The target was a helix-turn-helix transcriptional regulator from Clostridioides difficile.

Target sequence: NGYKRQHVLYAWRNNMEYKKQLFVDIGKRLKICRNELNLTQEEFAEILGISLTYYGQIERGMNGPSLEKILLLYLKLNIDPTYLITGKVFYNLDVDVLLENCQSDKKHAFEQLIKNAINLLK

Starting nanobody, numbered sequentially along the chain: QVQLVESGGGLVRTGGSLRLSCAASGSISSGSAFKWYRQAPGLQREWIATIVGPDTINYASSVEGRFTGSRENEETVYLYLNNLEPEDTAVYYCEVKLIGLGISYWGQGTQVTVSS

Predicted complex (target, then binder):
């Protein structure tokens, strides 16, 4: 029936666009990380054990890195898989370190600010 | 937050050696790389080494073979400068790059002077 078929085509098209964007975003993030590490595409490909051509395709978003290559990027280059795949950076505030750097007469106010911020996110 | 202190610079003769160190104070979140730079008078700061881990170290061609980096732990790296020439005279800087975050912390620098 027409409605059911049109619904399936909409969902399939959206999945294709998401996958295209996923590979593009991973490639962009890999290029950023590679430049931060002062590595050429050839050096990056060598570390991953893949051809320069294949790595170039990954950076351009034409292919995605395999799960094994994502693990190598983490183990050898300190590239966080969560950042690479999602673009999200999970930042854990170390409240104890922040309090060490806080003036003693302001510690209570700082703690209340942090507690209030956490409560707003619930 | 992270503060970096370079040390080990000084005056040496041509052909001499030095060991520079960079020590971070404060917590370094995961996903960091240490980088060494130098800046000679009147010139732009030059990247010379990136130290990610014990076996993952990359060098600029200008120093490869003469300089050796190492990472002792999450907070400390060394740069061994060998066979120094007067052209190596510069202030040497350490940077910690938080990979993916776009955040960098810099040290104050340590002077290396190579006399003829």
């Amino acid at each position: 029936n027409g409605y059911k078929r049109q619904h399936v085509l909409y969902a399939w098209r959206n999945n294709m666009e998401y996958k295209k964007q996923l590979f593009v975003d991973i490639g962009k993030r890999l290029k950023i990380c590679r430049n931060e590490l002062n590595l050429t595409q050839e050096e990056f490909a060598e570390i991953l054990g893949i051809s320069l051509t294949y790595y170039g395709q990954i950076e351009r978003g034409m292919n995605g890195p395999s799960l094994e290559k994502i693990l190598l990027l983490y183990l050898k280059l300190n590239i966080d898989p969560t950042y690479l795949i999602t673009g999200k950076v999970f930042y854990n505030l170390d409240v104890d370190v922040l309090l060490e750097n806080c003036q003693s007469d302001k510690k209570h106010a700082f703690e209340q600010l942090i507690k209030n911020a956490i409560n707003l996110l619930k | 937050q992270v503060q970096l202190v370079e040390s080990g610079g000084g005056l040496v003769r041509t052909g001499g050696s030095l060991r520079l160190s960079c020590a971070a104070s404060g917590s370094i979140s995961s996903g960091s790389a240490f980088k060494w730079y130098r800046q000679a008078p009147g010139l732009q700061r030059e990247w010379i080494a990136t130290i990610v881990g014990p076996d993952t170290i990359n060098y600029a061609s200008s120093v490869e073979g003469r300089f050796t980096g190492s990472r002792e732990n999450e907070e400390t790296v060394y740069l061994y400068l060998n066979n120094l020439e007067p052209e190596d005279t510069a202030v040497y800087y350490c940077e910690v790059k938080l990979i993916g975050l776009g955040i960098s912390y810099w040290g104050q620098g340590t002077q290396v002077t190579v006399s003829s």

All structures and binding outcomes described here were computed predictions, not measurements.

## Design 1: K35G

The binder's K35, in CDR1, hydrogen-bonded to the target's N38 and the backbone of its E36. Checked in silico, K35G looked like a major downgrade. No reliable binding pose emerged. Glycine has no side chain to supply those bonds, which probably anchored the complex.

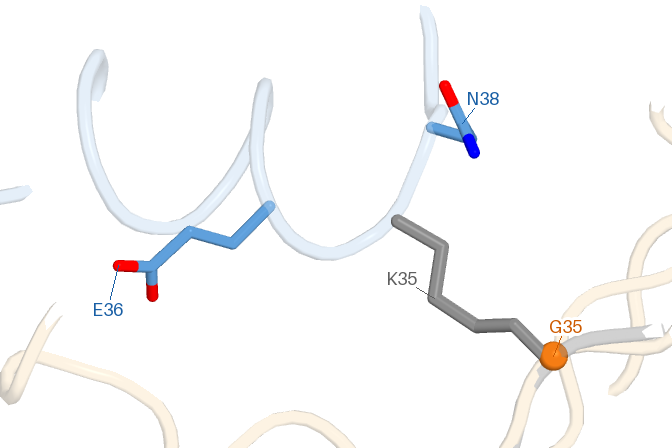
K35G near target E36 and N38, with the old side chain in gray, the new residue in orange and target residues in blue. Dashes in these pictures mark polar contacts in a single prediction; the description keeps to bonds found in a majority of the models.

## Design 2: A33M

The binder's A33, in CDR1, only grazed target L37. The A33M variant was predicted to engage the target less strongly than the running best. Methionine rested against target E36 and L37, and new backbone hydrogen bonds appeared elsewhere, but binder K35 and framework W47 lost their bonds to target N38. The added bulk may have disturbed that polar cluster.

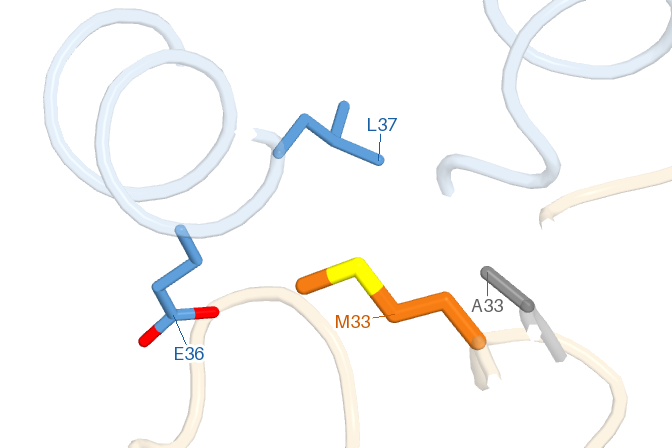
A33M with target E36 and L37.

## Design 3: K97Y and G100L

In the binder's CDR3, K97 lay against target E36, and the backbone of G100 hydrogen-bonded to it. K97Y with G100L was predicted to be much weaker than the running best. The complex could not be modelled with confidence. Losing a positive charge near the glutamate or crowding the loop could each have been responsible.

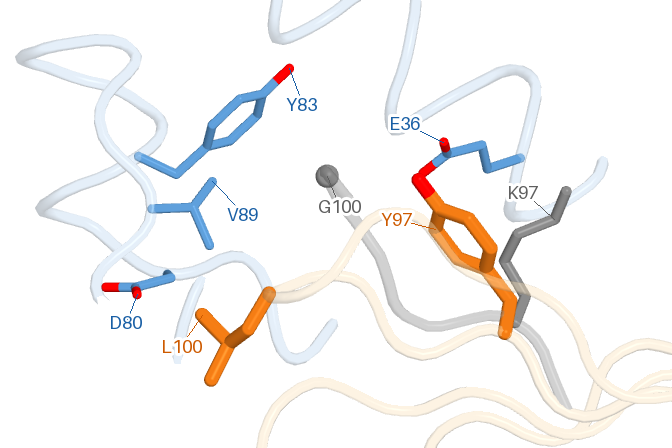
K97Y and G100L laid onto the earlier pose, with target E36, D80, Y83 and V89.

## Design 4: S32Y

The binder's S32, in CDR1, hydrogen-bonded through its backbone to target N78. S32Y produced a predicted gain in binding and became the running best. Tyrosine kept that bond, while the backbones of binder G100 and G102 gained bonds to target Y83 and E36, respectively. The ring itself made no new target contact, so it may have helped indirectly by settling the loops.

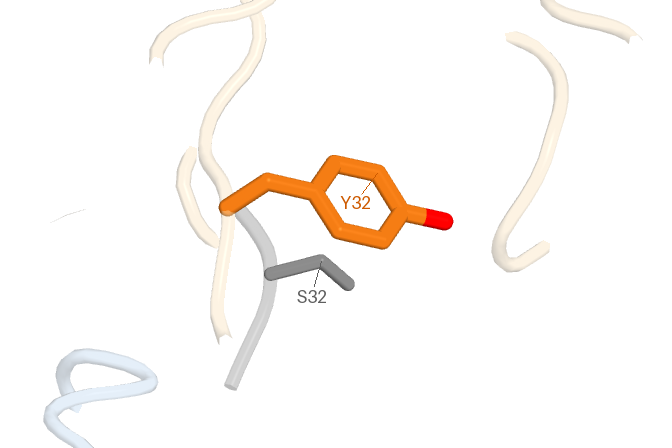
S32Y, with no target residue close enough to be drawn.

## Design 5: G31S

The binder's G31, in CDR1, brushed target N78. With G31S, modelled affinity was neither appreciably raised nor lowered, and the swap was not kept. Serine hydrogen-bonded to the backbone of target N78, and binder I103 and S104 reached target N101. However, binder G100 lost its bond to target Y83, perhaps cancelling those gains.

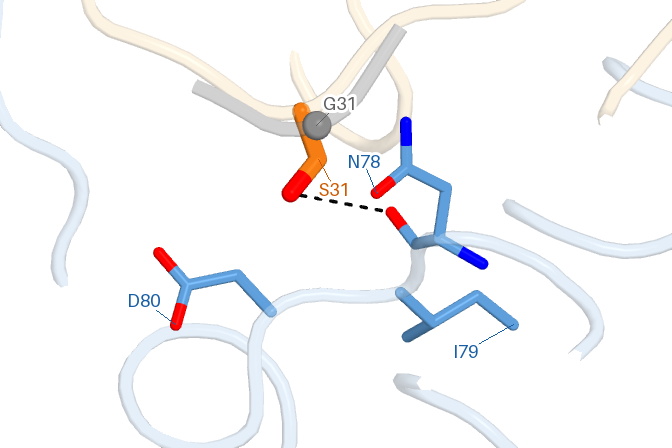
G31S with target N78, I79 and D80, the old binder laid onto the new pose.

## Design 6: L101N

The binder's L101, in CDR3, sat against target V89. The L101N variant was expected to lose affinity. Asparagine still touched that valine, but binder I99 lost contact with target N78, and binder G102 lost its bond to target E36. A smaller, polar side chain probably supported the loop less well on this hydrophobic spot.

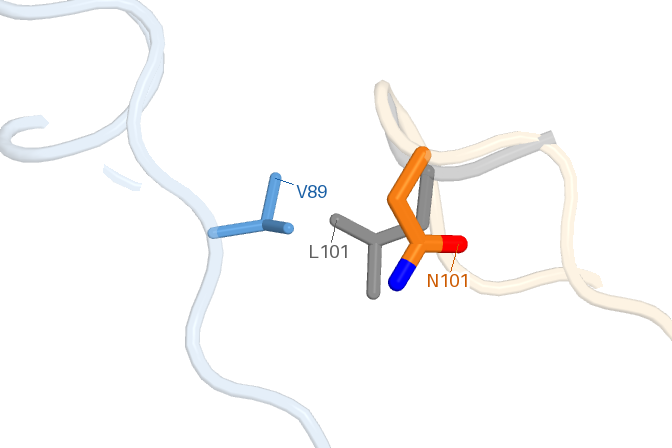
L101N with target V89, the old binder laid onto the new pose.

## Design 7: A33Y

This swap replaced the binder's small A33, at the edge of target L37, with tyrosine. In silico, A33Y looked like a severe downgrade. No dependable pose was found. Together with the methionine result, this suggested little room here, with the rigid ring even harder to accommodate.

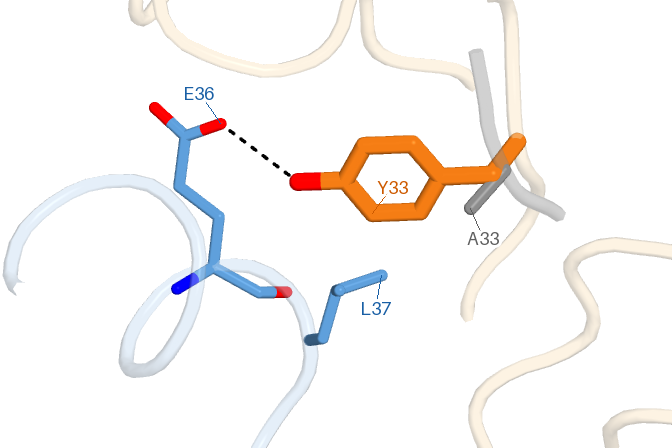
A33Y with target E36 and L37.

## Design 8: L101H

Histidine replaced the binder's L101, the neighbour of target V89. The L101H variant was predicted to engage the target about as strongly as the running best, and was not adopted. The valine contact persisted and nothing was lost elsewhere. The ring apparently offered enough packing surface to stand in for leucine despite its polarity.

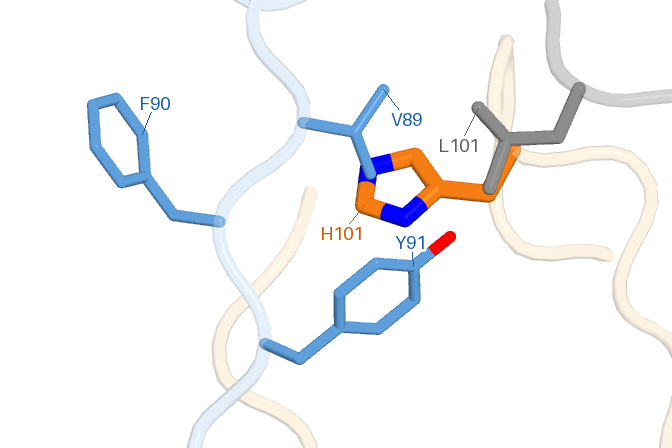
L101H with target V89, F90 and Y91.

## Design 9: K35L and G100S

Binder K35 hydrogen-bonded to target E36 and N38, and the backbone of binder G100 to target E36 and Y83. Against the running best, K35L with G100S was computed to be far weaker. The variant had no convincing pose. Leucine, like glycine, cannot make the lysine's side-chain bonds, although serine at 100 may also have contributed.

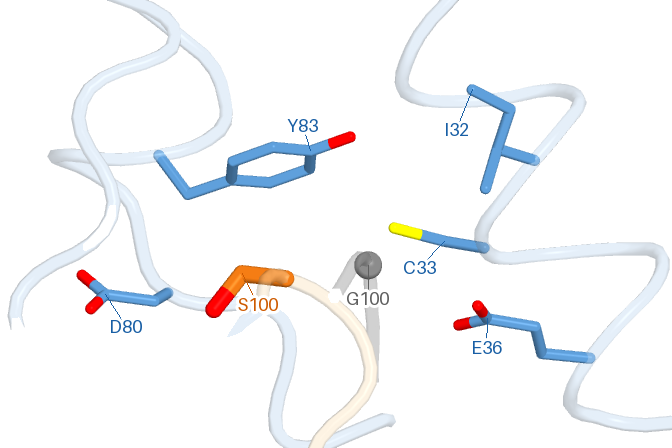
G100S laid onto the earlier pose, with target I32, C33, E36, D80 and Y83.

## Design 10: N58K

The binder's N58, in CDR2, hydrogen-bonded to the backbone of target N38 and touched target L39. N58K produced a gain in predicted binding and joined S32Y in the running best. Lysine preserved those interactions and reached target E43 to form a salt bridge. Its length and positive charge probably outweighed the loss of contact between binder V52 and target N78.

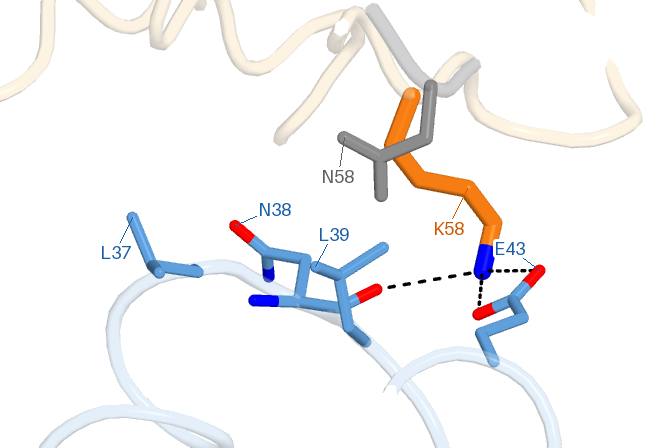
N58K with target L37, N38, L39 and E43.

## Design 11: S30I

The binder's S30, in CDR1, had no consistent contact with the target. S30I left computed affinity essentially unchanged, so the running best stood. Isoleucine met target V89 and binder V52 regained target N78, but binder L101 lost a contact with target Y83. The changes appeared to offset one another.

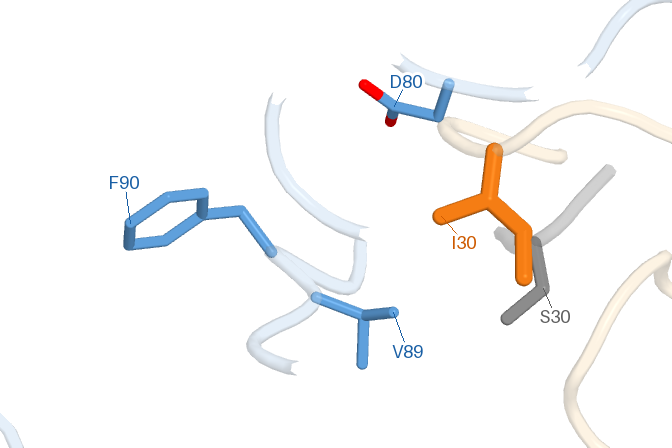
S30I with target D80, V89 and F90.

## Design 12: S30I and T56I

S30I was paired with a swap at the binder's T56, a CDR2 residue that hydrogen-bonded to the backbone of target K76. The variant was predicted to gain affinity, and both swaps were carried forward. Binder I30 again met target V89, I56 nestled against target I47 and L77, and P54 gained contact with target K76. Because S30I alone had been neutral, T56I was the likelier cause, trading a hydrogen bond for hydrophobic packing between target helices.

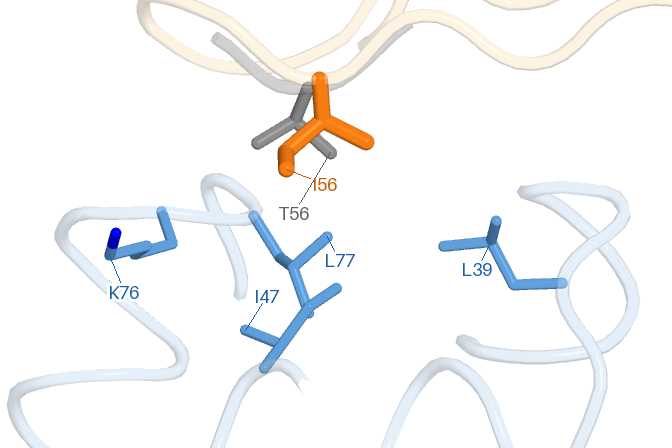
T56I with target L39, I47, K76 and L77.

## Design 13: I30N

The binder's newly introduced I30 leaned on target V89. Checked in silico, I30N looked like a wash, and isoleucine stayed. Asparagine gave up the valine contact and only skimmed target F90, further suggesting that packing at position 30 contributed little.

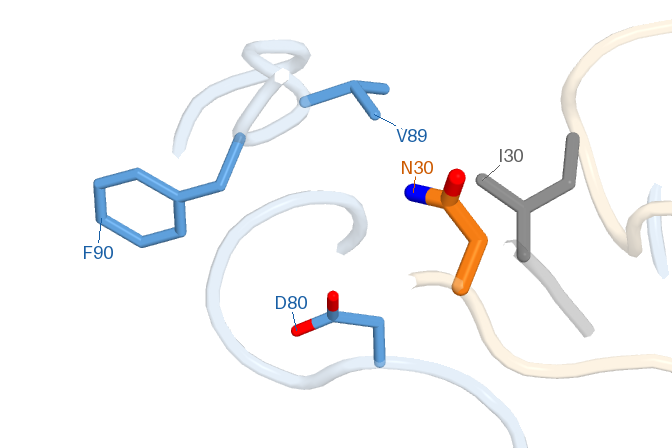
I30N with target D80, V89 and F90.

## Design 14: K97F and L101I

Binder K97 contacted target E36, while binder L101 lay against target Y83 and V89. The K97F and L101I variant was modelled as engaging the target less strongly than the running best. The new side chains kept those contacts, and phenylalanine added target L37. However, binder K58 lost its hydrogen bond to target N38, and binder I30 and P54 lost their packing. The interface may have shifted, but neither swap could be singled out.

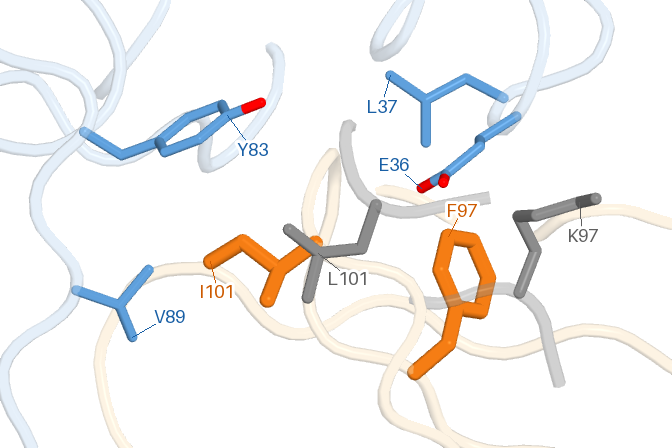
K97F and L101I with target E36, L37, Y83 and V89.

## Design 15: L101A

This swap shortened the binder's L101, which spanned target Y83 and V89. L101A was predicted to be weaker than the running best. Alanine touched only the valine, and surrounding contacts rearranged: binder I30 moved from target V89 to Y74, and binder P54 left target K76. As with asparagine, the side chain was probably too small to fill the site.

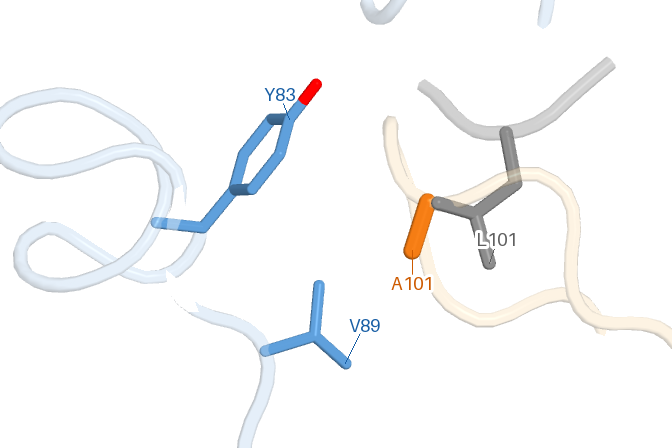
L101A with target Y83 and V89.

## Design 16: V52R

The binder's V52, in CDR2, sat against target L37 and L77. V52R produced a large predicted loss in binding. Arginine touched those leucines and target L39, but binder K58 lost its packing against target L39 and E43, and binder I99 left target N78. A long, charged side chain probably suited this hydrophobic patch poorly and displaced its neighbour.

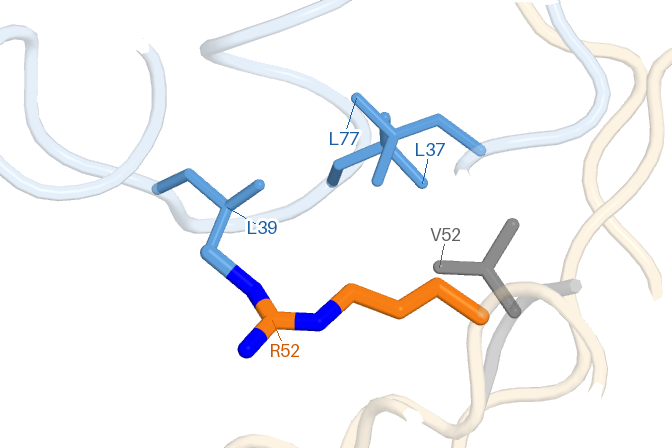
V52R with target L37, L39 and L77, the old binder laid onto the new pose.

## The best design

Design 12, carrying S30I, S32Y, T56I and N58K, was best overall. It was predicted to bind far better than the starting nanobody, with a confidently modelled interface.

Final sequence: QVQLVESGGGLVRTGGSLRLSCAASGSISIGYAFKWYRQAPGLQREWIATIVGPDIIKYASSVEGRFTGSRENEETVYLYLNNLEPEDTAVYYCEVKLIGLGISYWGQGTQVTVSS

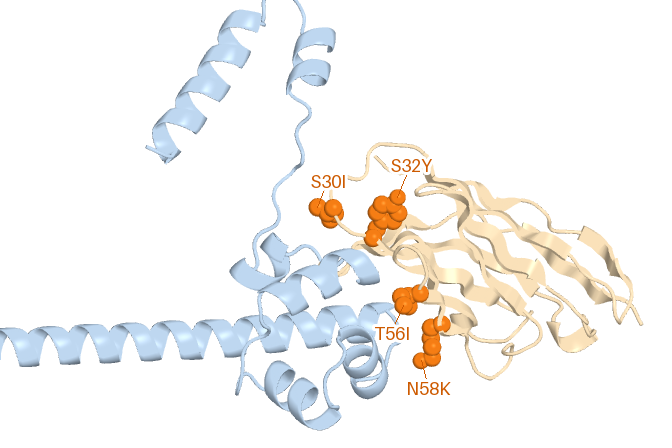
The final complex, with the target in pale blue, the binder in pale orange and side chains differing from the start as orange spheres.

## What the target wants

The predictions favored a polar anchor on target E36 and N38, supplied by binder K35, W47, T50 and the backbones of G100 and G102. Around it, they favored hydrophobic side chains: compact V52 against target L37 and L77, I56 against target I47 and L77, and I99 against target C33 and L37. Binder position 58 benefited from a lysine reaching target E43, and position 32 from tyrosine, apparently indirectly. Position 101 needed a sizeable residue, leucine or histidine, against target V89, whereas position 30 was tolerant.

The predictions disfavored removing binder K35, enlarging A33, placing arginine at 52 and shrinking L101. Variants replacing binder K97 or G100 also fared worse, although those swaps were never tested alone.